# Antibody mutations against a PDZ domain-containing protein

The target is a PDZ domain-containing protein from a bony vertebrate, and the sequence used may represent only one domain of it.

Target sequence: TAGISFAIPSDKIRQFLAESYDRQKDAKKKYIGVRMMTLTPALAKELKTRHRDFPDITSGAYVMEVIAKTPAANGGLKDHDVIISINGQRISTATDVSAAIKRDDVLRIVVRRGNEDAILTIMPMEIDP

The binder is an antibody Fv with a heavy chain (HC) and a light chain (LC). Numbering is sequential along each chain, and residues without an HC or LC label belong to the target.

Starting Fv: VH: QVQLVQSGAEVKKPGASVKVSCKASGYTFTSYGISWVRQAPGQGLEWMGWIYPKSGLTSYNQKLQGRVTMTTDTSTSTAYMELRSLRSDDTAVYYCARINPGSGGAFDYWGQGTLVTVSS VL: DIVMTQSPDSLAVSLGERATINCKSSQSVEAPDMTGDYLTWYQQKPGQPPKLLIYWADTLASGVPDRFSGSGSGTDFTLTISSLQAEDVAVYYCQSEVDGVYTFGQGTKLEIK

This is the structural model for those sequences.
Amino acid sequence: TAGISFAIPSDKIRQFLAESYDRQKDAKKKYIGVRMMTLTPALAKELKTRHRDFPDITSGAYVMEVIAKTPAANGGLKDHDVIISINGQRISTATDVSAAIKRDDVLRIVVRRGNEDAILTIMPMEIDP
Amino acid sequence: QVQLVQSGAEVKKPGASVKVSCKASGYTFTSYGISWVRQAPGQGLEWMGWIYPKSGLTSYNQKLQGRVTMTTDTSTSTAYMELRSLRSDDTAVYYCARINPGSGGAFDYWGQGTLVTVSS
Amino acid sequence: DIVMTQSPDSLAVSLGERATINCKSSQSVEAPDMTGDYLTWYQQKPGQPPKLLIYWADTLASGVPDRFSGSGSGTDFTLTISSLQAEDVAVYYCQSEVDGVYTFGQGTKLEIK
Repeated sequence: TAGISFAIPSDKIRQFLAESYDRQKDAKKKYIGVRMMTLTPALAKELKTRHRDFPDITSGAYVMEVIAKTPAANGGLKDHDVIISINGQRISTATDVSAAIKRDDVLRIVVRRGNEDAILTIMPMEIDP
Repeated sequence: QVQLVQSGAEVKKPGASVKVSCKASGYTFTSYGISWVRQAPGQGLEWMGWIYPKSGLTSYNQKLQGRVTMTTDTSTSTAYMELRSLRSDDTAVYYCARINPGSGGAFDYWGQGTLVTVSS
Repeated sequence: DIVMTQSPDSLAVSLGERATINCKSSQSVEAPDMTGDYLTWYQQKPGQPPKLLIYWADTLASGVPDRFSGSGSGTDFTLTISSLQAEDVAVYYCQSEVDGVYTFGQGTKLEIK
């Protein structure tokens, strides 16, 4: 397939997302390319039922989907990671991630992945206004 | 060509259950979520929940939790929504819709709708 | 849960004139990774399923005429039809998603004056 369309396979869809983000008005903003949700005890319980390797934690920013060819993907973030801190600051909600992106140009992200923590370095990509 | 084809209309009595199917074609079923939305006669749209076939992860409208179950069968590319303990105010058209991550989670294709009538 | 409030509930606009529909969310709908706003508009004509119109607040879906446009950010969003056509008579819904929970606005009925 040559063009970009909504009927394109997953990698093409993720490329489309990155291109759509680049068209965003007023975007002096930095982004990393991940869909995430606030991890609550209820969501953690549901995820443990469906994914036996899901970590035993009940708060943080749950990574639902990492978009291909983005800072998140290049930095090694994976689906089902739980972000628990960025640059030494605790991450309790998905919104806490927004604050970190606004504040810093280099993100040292600690994720809980299965039974272990992983430390990732992600540099958000800027969108010129 | 993306299509979502739903099962036919149903008439139920209060207390019964209904299971509506949504057969997807024209795309990789496991790459997209499926959302269910209902619309009572003359009323607005009410989100019921979604399921991601790849992970099995679900999210349900809190008002319906305990009465609704969403499942998929990836071998037939079919999503199901079961609503239990039906009441007359569950009378509605029930839609399935595809969740497109490329559109920020927008519902880009919709089934034709399934009328479920609950009457005593 | 997030509340999505549309205004007005209904409006009548003359053919060829501008129609404006507002949507206000009870909290920010900005994606946590700063990608954009999770704000979607749908059009629903009688007897039909809803049709995707605009996503990411201001991006037109494939096949949607360019007389439709979306704007806004954060909590306040607007759908504009620059020159109303007869086929634009419909109910319009805004929608957002926060932490896996989707919410529709109550809908705005658009009619020809």

The site spans strands and neighboring helices. At the start, CDR-L1 lies along strand residues Tyr31 to Met36 and the helix bearing Ser98, while CDR-L3 meets Arg35, Met37 and Thr38. CDR-H2 covers Met64 and the helix from Glu46 to Arg50, and CDR-H3 touches Glu65. All structures and changes in binding described here come from computation, not experiment.

## LC D33R

LC D33R is predicted to diminish binding greatly relative to the starting design. In CDR-L1, LC Asp33 rests against Ile32 and Val34 and hydrogen bonds to the backbone of Gly33 and Val34. The arginine design cannot be placed reliably on the target, so its contacts are unknown. A long cation probably fits poorly where a short side chain meets the backbone.

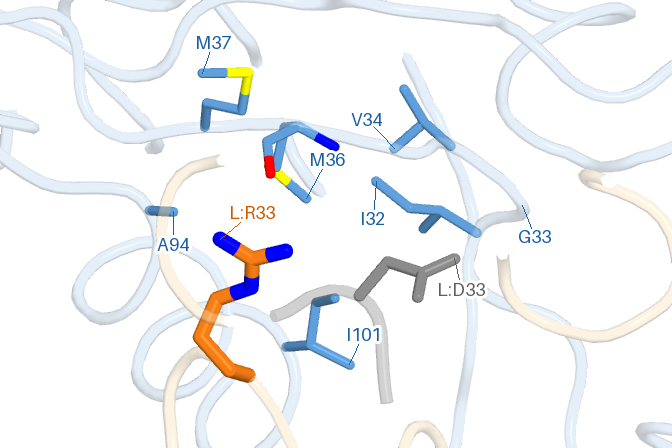
LC D33R overlaid on the earlier pose near Ile32, Gly33 and Val34, with the old side chain gray, the new one orange and target residues blue. The close-ups each come from a single predicted structure, whose polar contacts are dashed; the text goes by what most predictions agree on, which may be fewer bonds.

## HC S103T

The predicted effect of HC S103T is neutral. Neither serine nor threonine at this CDR-H3 position touches the target consistently. The Fv moves and LC Pro32 loses a hydrogen bond to Ser98, at no evident cost.

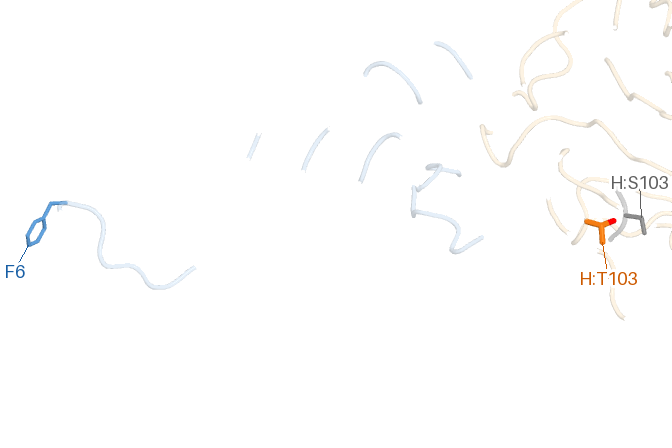
HC S103T, shown with the target's Phe6.

## LC T59S

LC T59S is expected to leave binding about the same. This CDR-L2 residue has no lasting contact with or without its methyl group, although a changed pose brings HC Leu57 against Glu46.

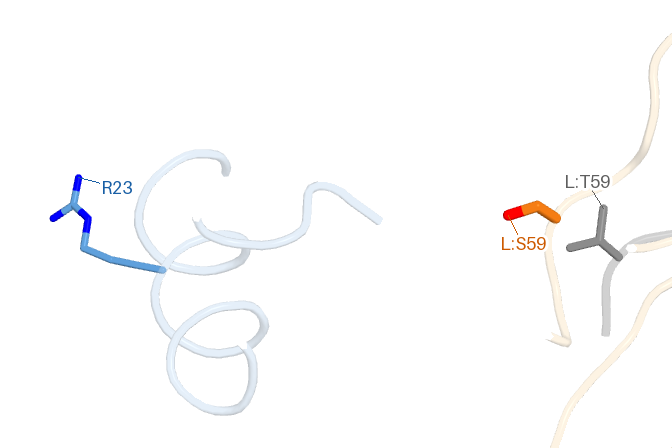
LC T59S, shown with the target's Arg23.

## LC S62Y

LC S62Y is also predicted to be neutral. The Fv repositions, but the large aromatic ring, like the serine it replaces in CDR-L2, finds no stable partner on the target.

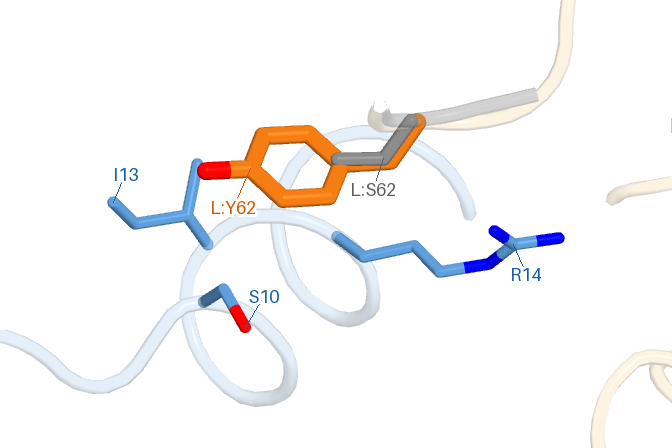
LC S62Y with Ser10, Ile13 and Arg14, the old binder overlaid on the new pose.

## LC T35L

Little change in binding is predicted for LC T35L. The CDR-L1 threonine only grazes Tyr31, whereas leucine lies against Lys12, Ile13, Phe16 and Tyr31. In the altered pose, LC Asp58 gains a salt bridge to Arg23, but LC Pro32 loses its main-chain hydrogen bond with the backbone of Ser98. The gains and the loss may cancel.

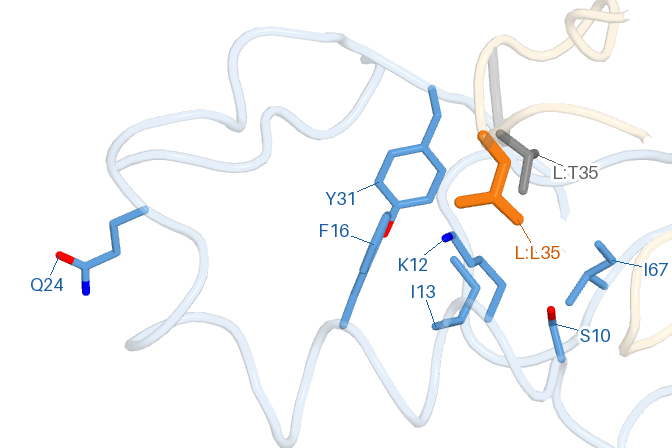
LC T35L with target residues including Lys12, Ile13, Phe16 and Tyr31.

## LC D33S

LC D33S is expected to bind about as well as the starting design. Serine keeps the hydrogen bond to the Val34 backbone, loses the one to Gly33, and pairs its main chain with Ile32. As the Fv resettles, LC Thr35 bonds to the Lys30 backbone, while contacts with Glu46 and Ser98 are lost. A small polar group seems sufficient here, even without a charge.

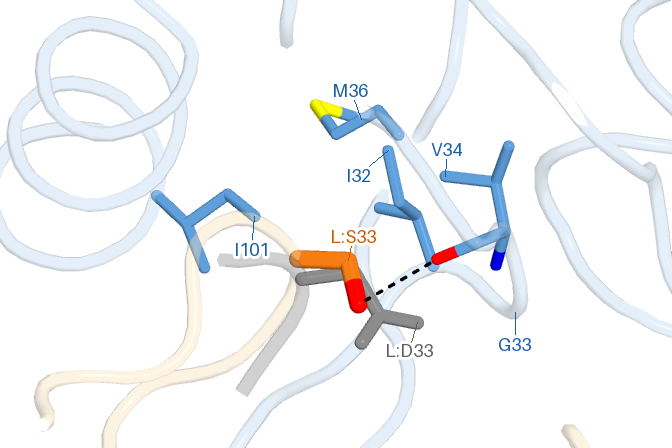
LC D33S with Ile32, Gly33, Val34, Met36 and Ile101.

## LC G100M

LC G100M is predicted to boost binding, and it becomes the running best. Glycine in CDR-L3 only brushes Met37, while methionine reaches Arg35, Met37 and Met64. Its flexible, nonpolar chain plausibly covers a hydrophobic patch that glycine leaves open.

The pose also adjusts, bringing HC Tyr52 against Glu65 and HC Leu57 against Glu46. Hydrogen bonds from HC Thr58 to Glu46 and from LC Pro32 to Ser98 are given up. The following designs carry LC Met100.

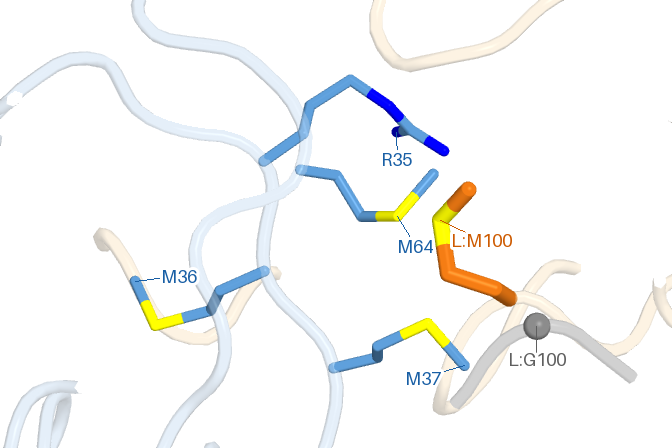
LC G100M with Arg35, Met36, Met37 and Met64.

## LC A61E

Adding LC A61E to the running best is predicted to be neutral. Neither residue engages the target steadily from this CDR-L2 position, so the new negative charge has no regular partner.

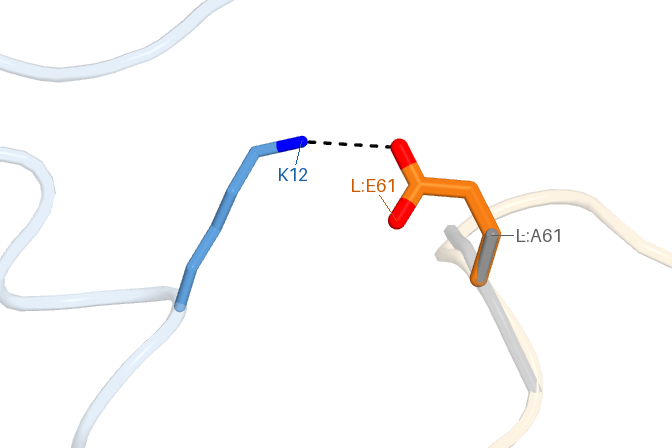
LC A61E with Lys12, the old binder overlaid on the new pose.

## HC Y52Q

The HC Y52Q design is expected to be a weaker binder than the running best. Tyrosine in CDR-H2 lies against Met64 and Glu65, and glutamine retains only Met64. HC Trp50 also loses Met37, and LC Asp99 no longer nestles against Thr38. The broad ring may help seat the neighboring loops.

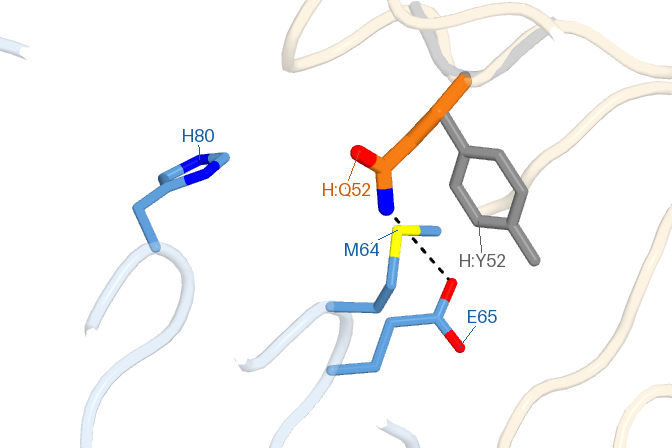
HC Y52Q with Met64, Glu65 and His80, the old binder overlaid on the new pose.

## HC Y52F

HC Y52F is predicted to be strongly deleterious, and the design yields no dependable bound structure. Phenylalanine keeps the ring but lacks the hydroxyl. Together with the milder decline for glutamine, this suggests that both ring and polar tip matter. However, tyrosine shows no hydrogen bond to the target, so the contacts do not explain the size of the loss.

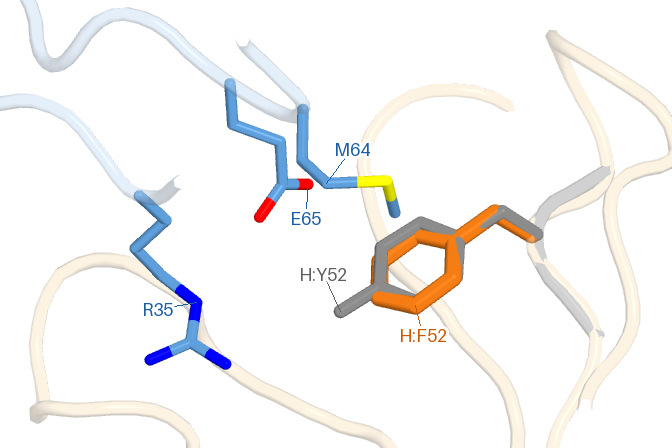
HC Y52F overlaid on the earlier pose, with Arg35, Met64 and Glu65.

## LC D33N

With LC D33N, predicted binding stays close to the running best. Asparagine preserves the main-chain pairing with Ile32 and the hydrogen bond to the Val34 backbone, though not the bond to Gly33. Nearby, LC Met34 trades Ser98 and Ile101 for Lys29, and LC Thr35 pairs with the Lys30 backbone. As with serine, the charge appears dispensable.

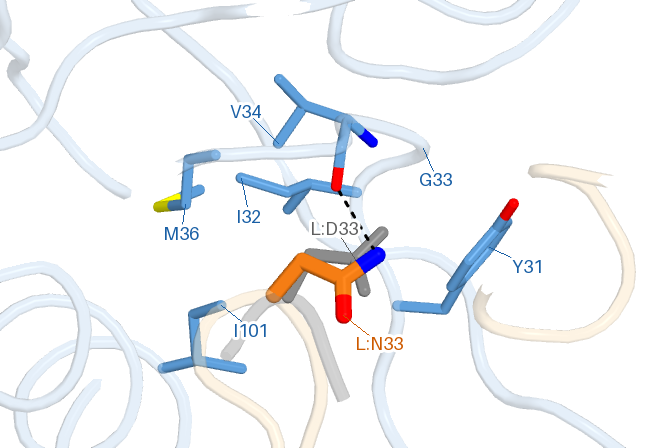
LC D33N with target residues including Ile32, Gly33 and Val34.

## LC D33L

LC D33L is expected to give a much weaker binder, for which no trustworthy pose emerges. Leucine branches like aspartate, but its side chain cannot hydrogen bond. Aspartate, serine and asparagine all bond to the Val34 backbone, while leucine and arginine both fare poorly. The likely requirement is a side chain that is both short and polar.

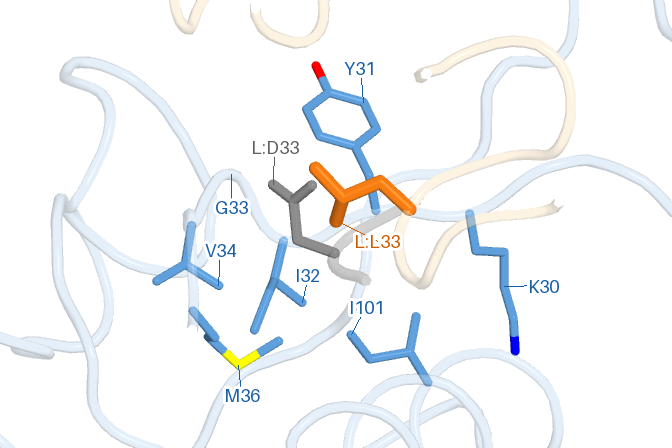
LC D33L overlaid on the earlier pose, with target residues including Ile32, Gly33 and Val34.

## HC G102R

HC G102R is predicted to boost binding substantially, making this design the running best. The CDR-H3 glycine has no persistent contact, whereas arginine lies along Ile67 and hydrogen bonds to the Ala68 backbone. Its aliphatic stem and hydrogen-bond donors probably suit a loop that offers a nonpolar side chain beside an accessible carbonyl.

Elsewhere, HC Ser55 and HC Leu57 engage Arg50, and LC Asp33 exchanges its packing against Ile32 for Tyr31. HC Tyr52 leaves Glu65, so that contact seems unnecessary, and HC Leu57 leaves Met64. Subsequent designs carry both LC Met100 and HC Arg102.

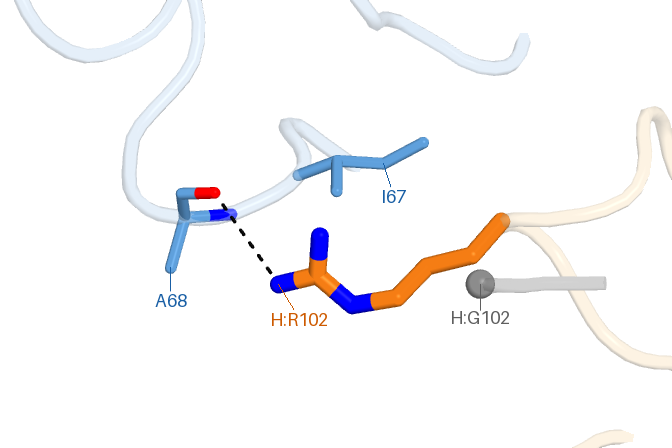
HC G102R with Ile67 and Ala68.

## HC L57Q

No appreciable change in binding is predicted for HC L57Q. The CDR-H2 leucine rests against Glu46, Leu47 and Arg50. Glutamine keeps Arg50, reaches Met64 and hydrogen bonds to Tyr62, while HC Ser55 loses its bond to Arg50. This mixed surface apparently accepts either polar or nonpolar contact.

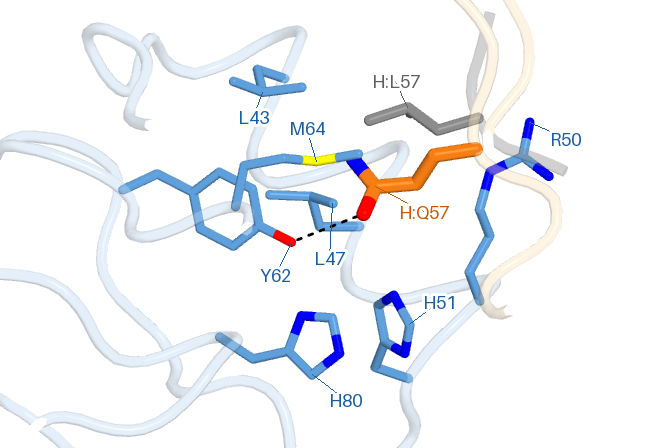
HC L57Q with target residues including Leu47, Arg50, Tyr62 and Met64.

## LC T35S

LC T35S is predicted to be neutral. In the running best, LC Thr35 hydrogen bonds to the Lys30 backbone and sits against Lys30, Ile101 and Lys102. Serine preserves the hydrogen bonds but packs only against Lys102. LC Ala31 gains a bond to Ser98, and HC Trp50 loses Met37 and Met64. The threonine methyl seems to add little overall.

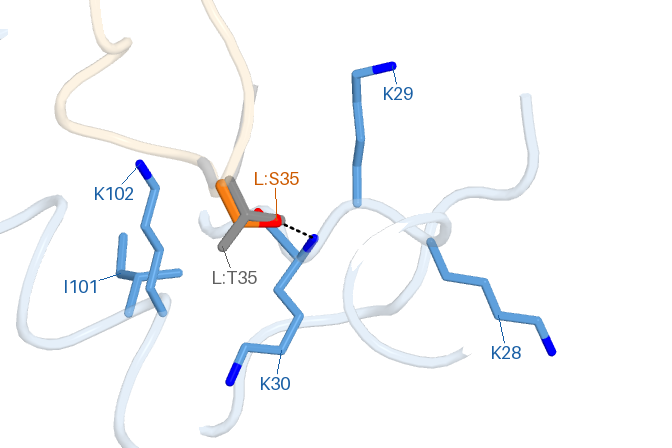
LC T35S with target residues including Lys30, Ile101 and Lys102.

## LC G36N

The LC G36N design is expected to match the running best. Asparagine makes fuller contact with Lys29 than this CDR-L1 glycine does, but LC Thr35 loses Ile101 and HC Leu57 loses Arg50. Contact with a flexible lysine may be worth little.

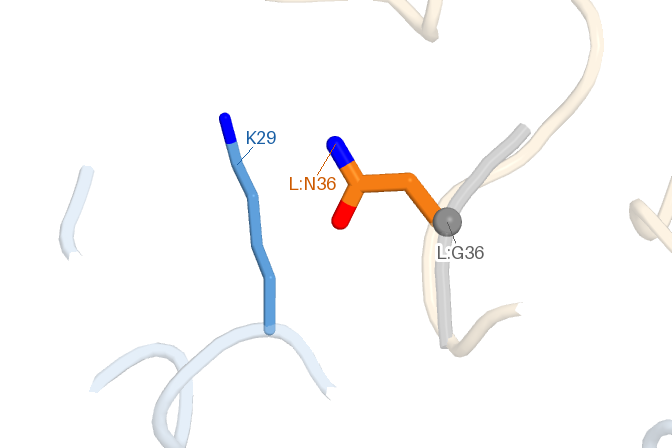
LC G36N with Lys29.

## HC G56T

For HC G56T, the prediction is essentially unchanged binding. Threonine keeps the CDR-H2 backbone hydrogen bond to Arg50 and adds a side-chain bond to it, while HC Leu57 regains Met64. The new bond may simply replace one to water.

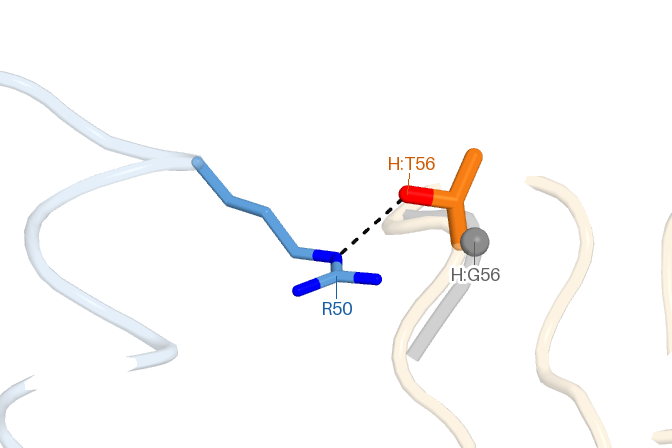
HC G56T with Arg50.

## The overall best design

The best design is LC G100M/HC G102R. It is predicted to bind far more strongly than the starting Fv, and its interface is modelled with confidence.

Final Fv: VH: QVQLVQSGAEVKKPGASVKVSCKASGYTFTSYGISWVRQAPGQGLEWMGWIYPKSGLTSYNQKLQGRVTMTTDTSTSTAYMELRSLRSDDTAVYYCARINPRSGGAFDYWGQGTLVTVSS VL: DIVMTQSPDSLAVSLGERATINCKSSQSVEAPDMTGDYLTWYQQKPGQPPKLLIYWADTLASGVPDRFSGSGSGTDFTLTISSLQAEDVAVYYCQSEVDMVYTFGQGTKLEIK

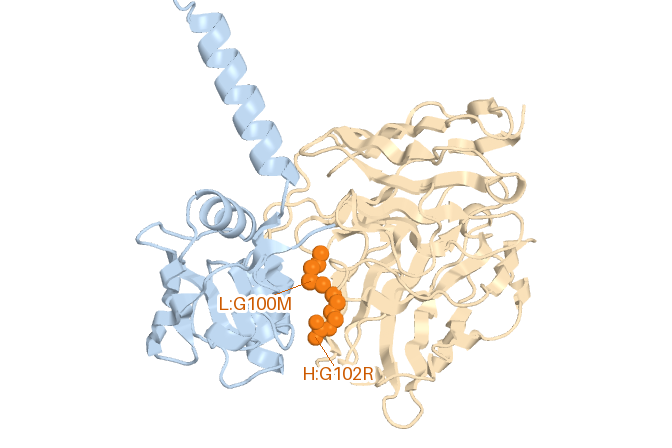
The whole final complex, with the target pale blue, the binder pale orange and the side chains that differ from the start as orange spheres.

## What this target wants from a binder

The predictions favor extending the CDR3 loops onto nearby target surface. Methionine at LC 100 supplies nonpolar cover for Met37 and Met64, and arginine at HC 102 combines contact with Ile67 and a hydrogen bond to the Ala68 backbone. No other replacements were tried at either position.

They also favor a short polar residue at LC 33, whether aspartate, asparagine or serine, to meet the Val34 backbone, and tyrosine at HC 52 beside Met64. Leucine or arginine at LC 33 and phenylalanine or glutamine at HC 52 are the choices to avoid.

In the final model, Arg35 is held by a salt bridge from LC Glu97 and hydrogen bonds from LC Tyr38, LC Tyr102 and the HC Gly104 backbone. LC Asp99 bonds to Thr38, and LC Glu30 and LC Asp58 pair with Lys102 and Lys29. These positions are untested, but their acidic and polar groups look worth keeping.

The tested mutations at LC 35, LC 36, HC 56 and HC 57 rearrange contacts without predicted benefit. Those at HC 103 and LC 59, 61 and 62 make no lasting contact and are likewise predicted to be neutral.